Shaping a nanobody against a bacterial alpha-beta barrel protein

This site mixes hydrophobic side chains with charged and polar groups, spread across helices, strands and loops. A binder has to cover the greasy parts while leaving the polar ones with either water or a new partner. The target is the stress responsive alpha-beta barrel domain-containing protein of Marinomonas mediterranea, or possibly one domain of it.

Target sequence: MLQHYVVLKYQPETPESHINEFIARMRTLEKEIEHVKYLEIGRDELKEGRSWDLILIMKFESLDSLRAYQEHPKHQDIMRFNGVYVDNIAAIDYTI

Starting nanobody: QVKLQESGGGLVQPGESLTLSCAVSVRDLDFGLMGWYRQAPGKQREMVASISSDGYTFYLDSVKGRFTVSRDNTKNTVKLQMNSLKPEDTAIYYCNAVYFTDSYMERYWGQGTQVTVSS

Backbone model:
Amino acid sequence: MLQHYVVLKYQPETPESHINEFIARMRTLEKEIEHVKYLEIGRDELKEGRSWDLILIMKFESLDSLRAYQEHPKHQDIMRFNGVYVDNIAAIDYTI
Amino acid sequence: QVKLQESGGGLVQPGESLTLSCAVSVRDLDFGLMGWYRQAPGKQREMVASISSDGYTFYLDSVKGRFTVSRDNTKNTVKLQMNSLKPEDTAIYYCNAVYFTDSYMERYWGQGTQVTVSS
């Protein structure tokens, strides 16, 4: 299984409603894209200077499955929706 | 090589309008986000307005209703219409274009254009 971790930092003053809608859209996407084998979404609670805001924890059967997910039109629509509020993104990928 | 060039800055009186424009020299990149930041002396750079390739927008609260961002995807240009300008809007304004994926984001910046609203 390929593990896919993404952490997001949002712009200041990002509405809670935007983040909630992003989470809802990602949960719908999980149901619609067979390549997504696992989706966990965590919101940061400590809100310290070092803290980021949101984590996505995902699993795929292969790199090809991850690429199919990344290029899927429905996923790309969500990325454009979310991107106006995103300040920075970091990722780690590894195989178990 | 991505180059961004701002134009339209200047000196105006309170209540007047300016239009900023930004052209991207390279046309073969798909920027998912374009927009405007500003920096006043002694302050941190702040996002003023942004617009996605499919029309999602963001505005800083203090400019909402006065500023309008728009983009032309065929020309890779972004504009900021600034109405009802106030002395507090005085800053260097930077064009920003963003290439991003679900796991990567890279920002490109212009050189900046000065906007001065007399007090």

All structures and binding outcomes here are computer predictions, not measurements. Residues are numbered sequentially along each chain, not by an antibody scheme. Each mutant is made from and compared with the working design, the best so far, which at first is the starting nanobody.

1. What does D54P, a proline for an aspartate in CDR2, do? Result: Predicted binding is reduced. Binder Asp54 lies against target Arg80 and forms a salt bridge with it, despite the like charge of target Asp77 nearby. The mutant has no reliable pose, but losing the bridge and constraining the backbone are plausible costs.

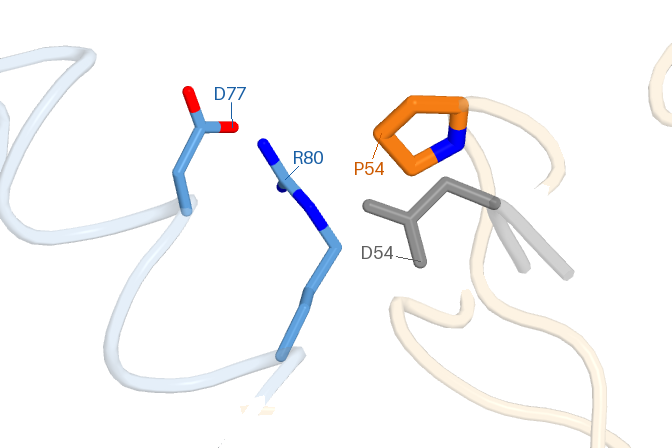
D54P beside target Asp77 and Arg80, with the old side chain in gray, the new one in orange and target residues in blue. In every panel, a dashed line is a polar contact in that particular model; the description keeps to bonds found in a majority of the models.

2. How does Y104G in CDR3 fare? Result: The mutant is predicted to bind far worse. Binder Tyr104 only grazes target Ile89, so lost contact hardly explains why the mutant cannot be placed with confidence. Glycine may make the loop too flexible.

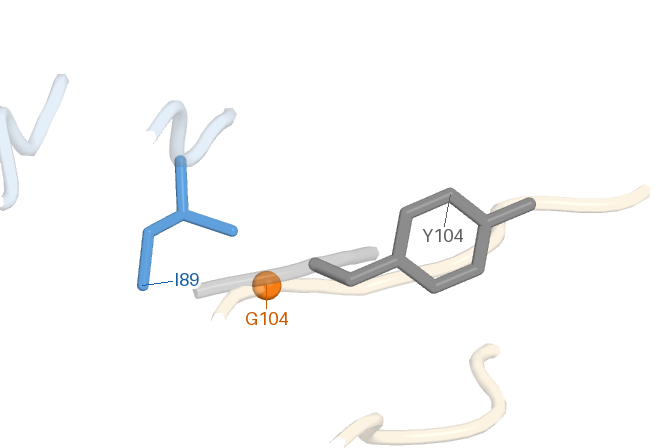
Y104G beside target Ile89.

3. What follows from S103M, which lengthens a CDR3 side chain? Result: Predicted affinity decreases sharply. Binder Ser103 lightly touches target His4, Val6, Gln70, Ile89 and Ala91, and the mutant finds no dependable pose. With these neighbours so close, there is probably no room for methionine.

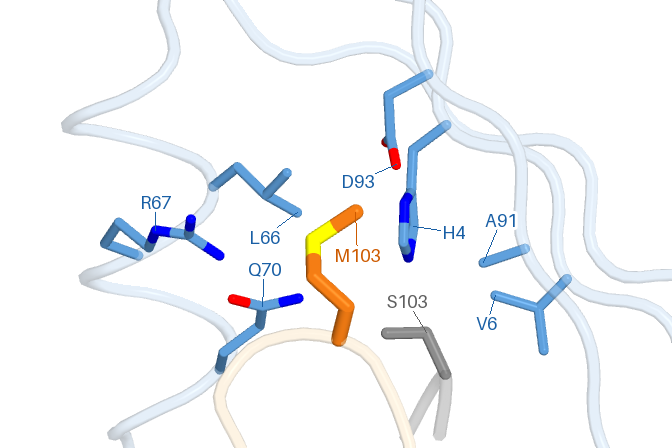
S103M among target residues including His4, Val6, Gln70 and Ala91.

4. What happens when F100A removes a ring from CDR3? Result: The substitution is expected to hurt. Binder Phe100 rests on target Met79 and Gly83, while the mutant's placement is uncertain. Alanine is likely too short to cover this nonpolar patch of helix.

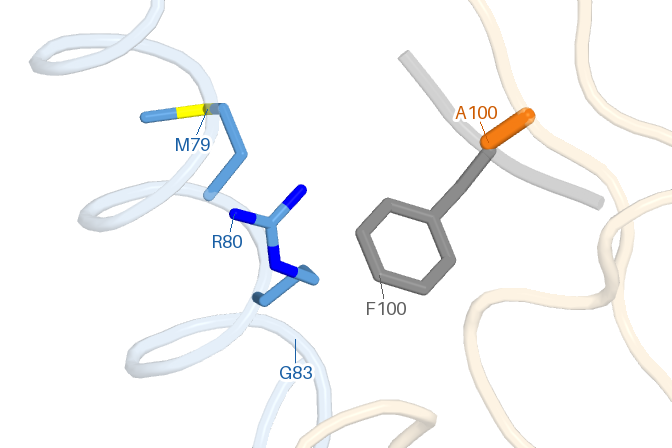
F100A, with the mutant laid onto the earlier design's pose, near target Met79, Arg80 and Gly83.

5. How does the nanobody respond to S103G in CDR3? Result: Predicted binding is improved, and this becomes the working design. Binder Gly103 brushes target Val6, Ile89, Ala90 and Ala91, without serine's light touch on His4 and Gln70. Binder Ser50 now meets target Val84, binder Ser52 meets target Arg80, and binder Tyr56 hydrogen-bonds to target Asp77, although binder Asp102 leaves target Met79. Removing a side chain in a tight spot may let the whole nanobody settle.

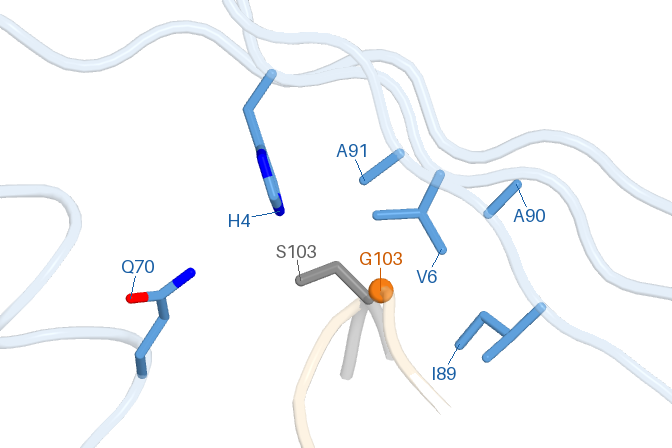
S103G with target His4, Val6, Gln70, Ile89, Ala90 and Ala91.

6. What is the effect of M105I, a branched side chain in CDR3? Result: Predicted binding is greatly reduced. Binder Met105 lies on target Val86, and isoleucine keeps that contact while adding target Asn88 and Ile89. Binder Met47 moves from target Gln11 to Val84, and binder Arg107 gains a bond to the backbone of target Gly83, but binder Ser50 and Ser52 lose their new contacts. Branching may unsettle the wider fit.

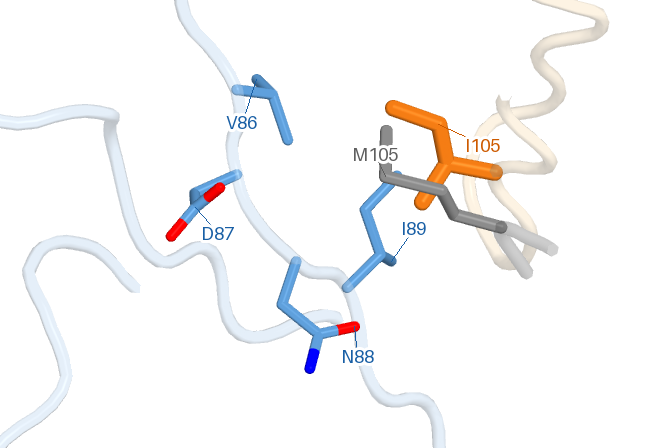
M105I alongside target Val86, Asp87, Asn88 and Ile89.

7. What comes of F58R, which puts a positive charge in CDR2? Result: The mutant is predicted to bind worse. Binder Phe58 covers target Val84 and Tyr85, whereas arginine keeps only Tyr85. Binder Leu33, Met47 and Ser50 also lose contacts, and a new salt bridge from binder Arg107 to target Asp87 does not compensate. A long, charged side chain seems ill suited to this hydrophobic patch.

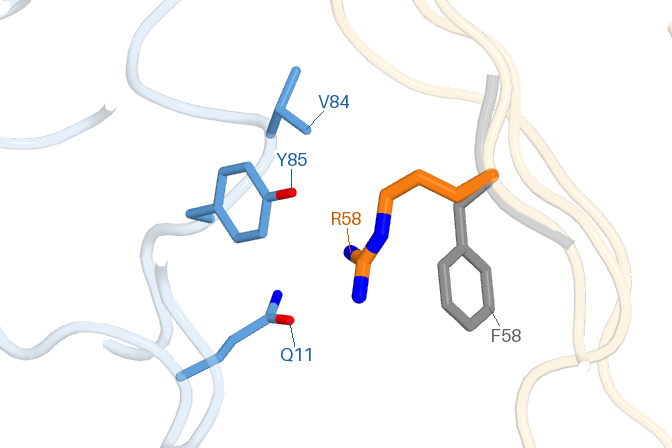
F58R, with the old binder laid onto the new pose, near target Gln11, Val84 and Tyr85.

8. How does R107F, trading a CDR3 charge for a ring, turn out? Result: Predicted affinity decreases steeply. Binder Arg107 hydrogen-bonds to the backbone of target Val86 and Asp87. A phenyl ring cannot donate such bonds, which probably explains why no convincing pose emerges.

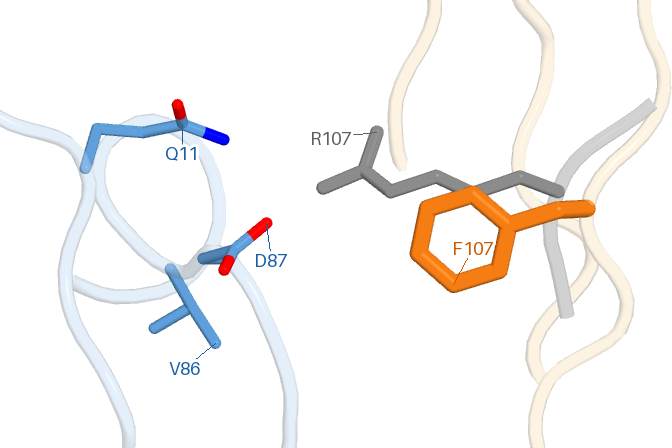
R107F, with the mutant laid onto the earlier design's pose, near target Gln11, Val86 and Asp87.

9. What does M105L do in CDR3? Result: It is expected to hurt badly. Leucine touches target Val86 just as methionine does, yet binder Met47 parts from target Gln11, and binder Ser52 and Asp54 no longer press against target Arg80. As with isoleucine, the losses are distant, suggesting that methionine's flexible, unbranched shape matters.

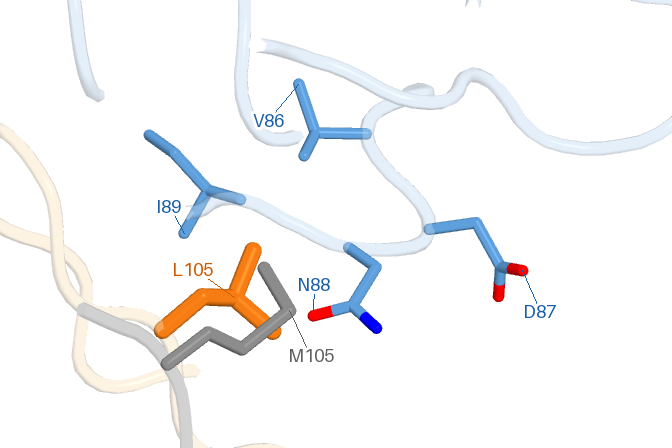
M105L alongside target Val86, Asp87, Asn88 and Ile89.

10. What happens when T101Y adds a ring to CDR3? Result: The mutant is predicted to bind much worse. Binder Thr101 skims target Met79 and Ile89, while tyrosine makes no lasting contact, though binder Phe100 gains one with target Arg80. The contacts do not explain so large a drop.

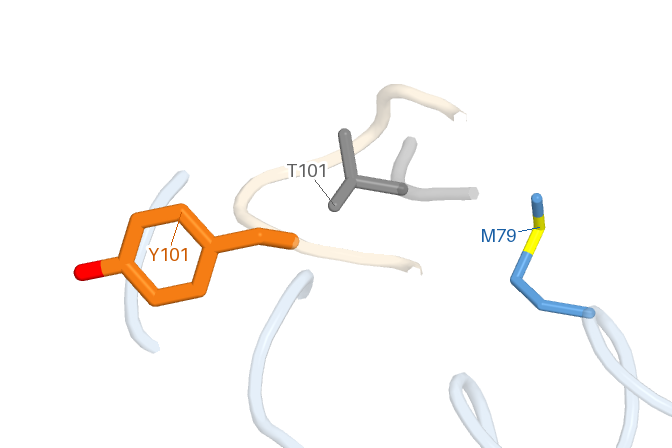
T101Y near target Met79.

11. How does F58L, an aliphatic replacement in CDR2, compare? Result: Predicted binding is strongly reduced. Leucine still meets target Val84 and Tyr85, but binder Leu33, Met47 and Ser50 lose their contacts with target Gly83, Gln11 and Val84, respectively. Its forked shape may hold the neighbouring surfaces apart.

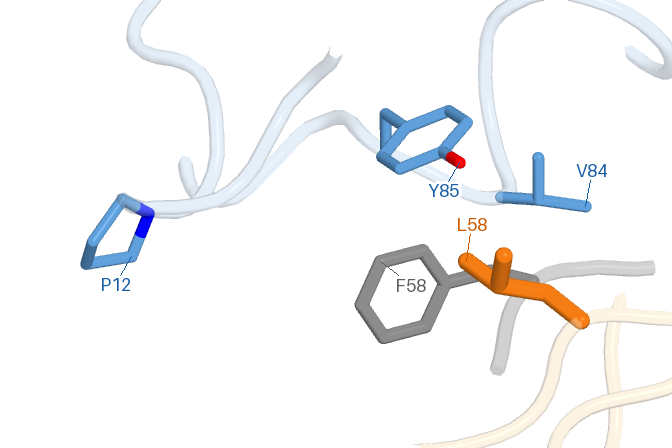
F58L with target Pro12, Val84 and Tyr85.

12. What does L33T, a smaller and more polar residue in CDR1, bring? Result: Predicted affinity decreases greatly. Binder Leu33 sits against target Gly83 and Val84, whereas threonine only grazes them and target Arg80. Binder Ser50 and Tyr56 both lose target Val84, and Tyr56 also loses its bond to target Asp77. A hydroxyl is probably unwelcome on this nonpolar surface.

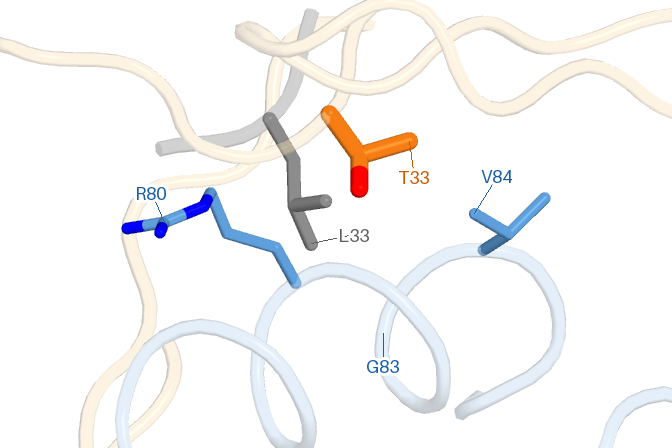
L33T facing target Arg80, Gly83 and Val84.

13. What is the outcome of F100I in CDR3? Result: The mutant is predicted to bind better, so F100I joins S103G in the working design. Binder Phe100 contacts target Met79, Gly83 and Ile89 at this stage, and isoleucine keeps Met79 and Ile89. No new contact explains the gain. Isoleucine may fit more easily than the ring while supplying hydrophobic bulk that alanine lacks.

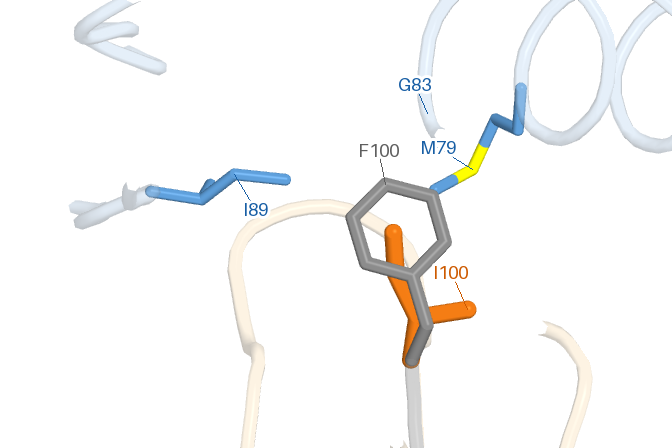
F100I with target Met79, Gly83 and Ile89.

14. How does M105I behave with Ile100 now in the same binder loop? Result: Predicted binding is reduced. Isoleucine keeps methionine's contacts with target Val86 and Ile89 and adds Asn88. However, binder Ser50 leaves target Val84, and binder Tyr56 loses its bond to target Asp77 and its contact with Arg80. Extra local contact again comes with losses in CDR2.

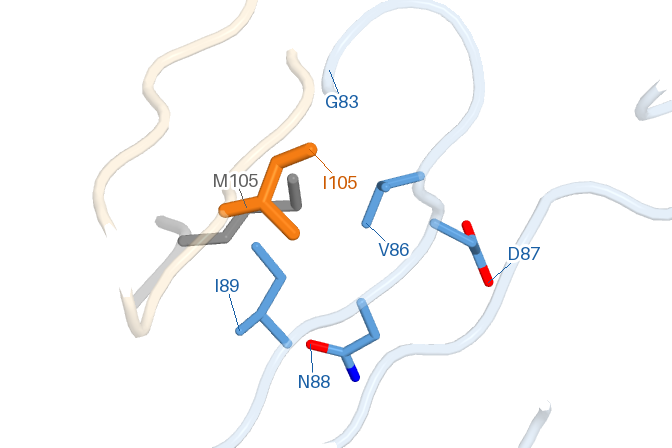
M105I with target Gly83, Val86, Asp87, Asn88 and Ile89.

15. What follows when D102V makes a charged CDR3 position hydrophobic? Result: The mutant is predicted to bind far worse. Binder Asp102 hydrogen-bonds to target His4 and Gln70 and lies against His75. Valine makes neither bond and touches target Gln70 and Glu71 in a shifted pose, with framework contacts rearranged and packing on target Arg80 lost. The aspartate's bonds likely hold the nanobody in register.

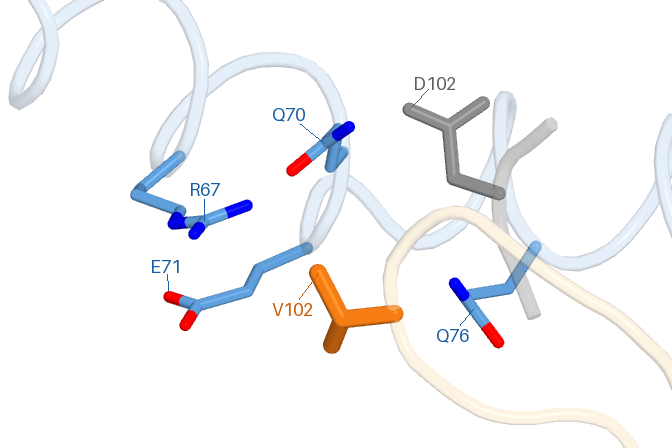
D102V, with the old binder laid onto the new pose, near target Arg67, Gln70, Glu71 and Gln76.

16. How does Y56R in CDR2 fare? Result: The substitution is expected to hurt severely. Binder Tyr56 hydrogen-bonds to target Asp77 and nestles against Arg80, Phe81 and Val84, while arginine barely reaches the last two. Binder Asp30 gains a salt bridge to target Arg80 and binder Ile100 gains contacts, but binder Leu33, Met47 and Ser50 lose some. The site seems to suit a ring bearing a hydroxyl, and target Arg80 may repel another positive charge.

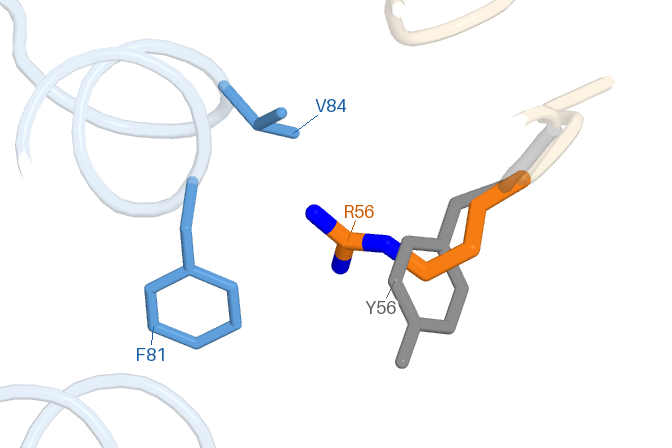
Y56R, with the old binder laid onto the new pose, near target Phe81 and Val84.

17. What happens when F58A trims a CDR2 ring to a methyl group? Result: Predicted affinity increases, and F58A enters the working design. Alanine reaches target Val84 and Tyr85 just as phenylalanine does, so the contacts alone do not explain the gain. Given the arginine and leucine mutants, a small nonpolar group may cover this patch with the least crowding.

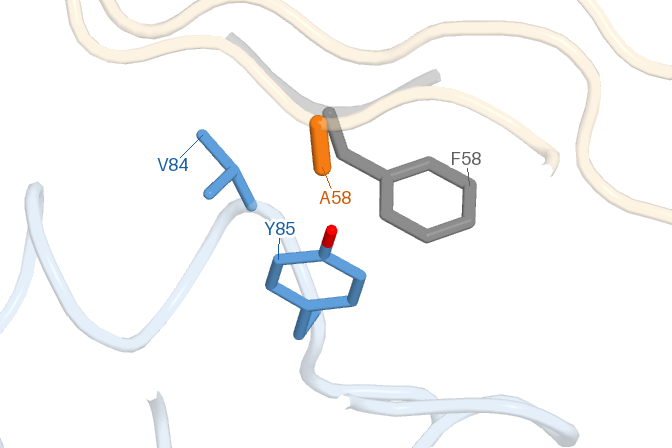
F58A against target Val84 and Tyr85.

18. What does Y104S do in CDR3? Result: Predicted binding is essentially unchanged, and the working design keeps Tyr104. Serine, like tyrosine, just brushes target Ile89, and binder Met105 gains contact with that residue. The ring appears dispensable, which fits a backbone explanation for Y104G, although that mutant comes from an earlier design.

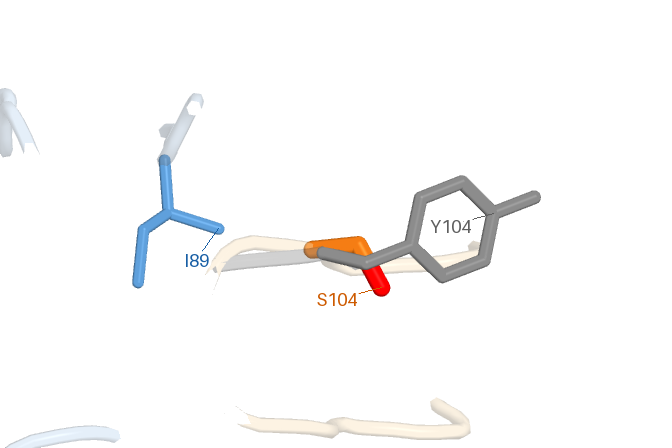
Y104S beside target Ile89.

19. How does L33V in CDR1 compare? Result: Predicted affinity stays about the same, so the working design keeps Leu33. Valine preserves the contacts with target Gly83 and Val84, and binder Met105 picks up target Ile89. Valine resembles threonine in shape, so polarity is the likelier problem with L33T, though the two backgrounds differ.

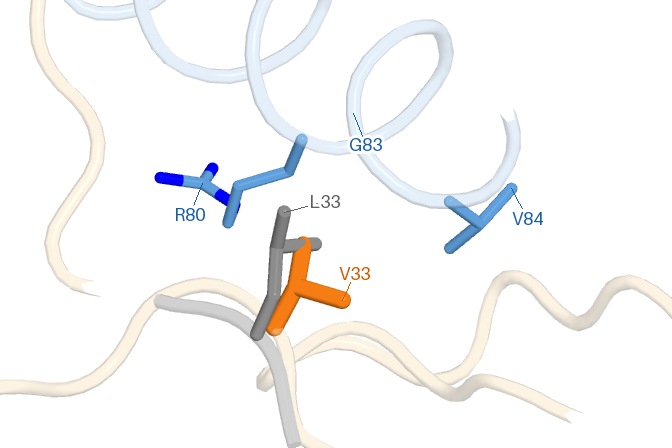
L33V facing target Arg80, Gly83 and Val84.

The best design overall is F58A/F100I/S103G. It is predicted to bind far better than the starting nanobody, and its interface is modelled with confidence.

Final sequence: QVKLQESGGGLVQPGESLTLSCAVSVRDLDFGLMGWYRQAPGKQREMVASISSDGYTAYLDSVKGRFTVSRDNTKNTVKLQMNSLKPEDTAIYYCNAVYITDGYMERYWGQGTQVTVSS

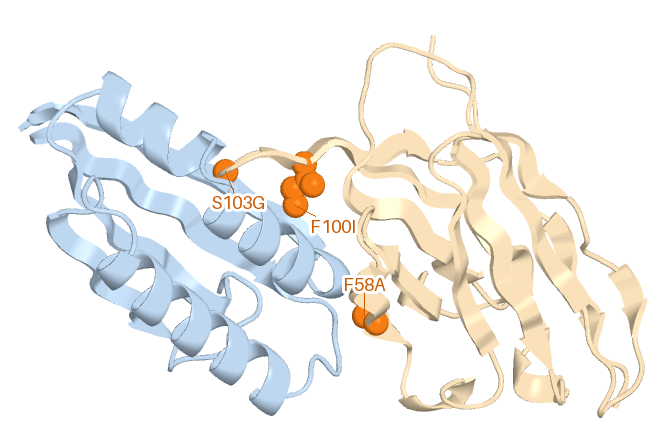
The final complex, with the target in pale blue, the binder in pale orange and the substitutions F58A/F100I/S103G as orange spheres.

What does this target want from a binder? The predictions favor nonpolar cover over target Gly83 to Val86: leucine or valine at binder position 33, a small alanine at 58 and an unbranched methionine at 105. In CDR3 they also favor glycine at 103, close to the target's strands, and isoleucine at 100, although Ile100 is not among the steady contacts of the final model.

Around that patch, they favor keeping the polar anchors. Binder Asp54 pairs with target Arg80, binder Tyr56 bonds to target Arg25 and Asp77, binder Asp102 to target His4 and Gln70, and binder Arg107 to the backbone of target Val86 and Asp87. Binder Tyr37, Met47, Ser50 and Ser52 add supporting contacts but are not varied here.

In the binder, the predictions argue against replacing those anchors, adding bulk at 101 or 103, branching at 105, threonine at 33, leucine or arginine at 58, and alanine at 100. Position 104 tolerates serine but not glycine. Keeping or adding local contacts is not enough: the favored substitutions also leave the rest of the interface seated.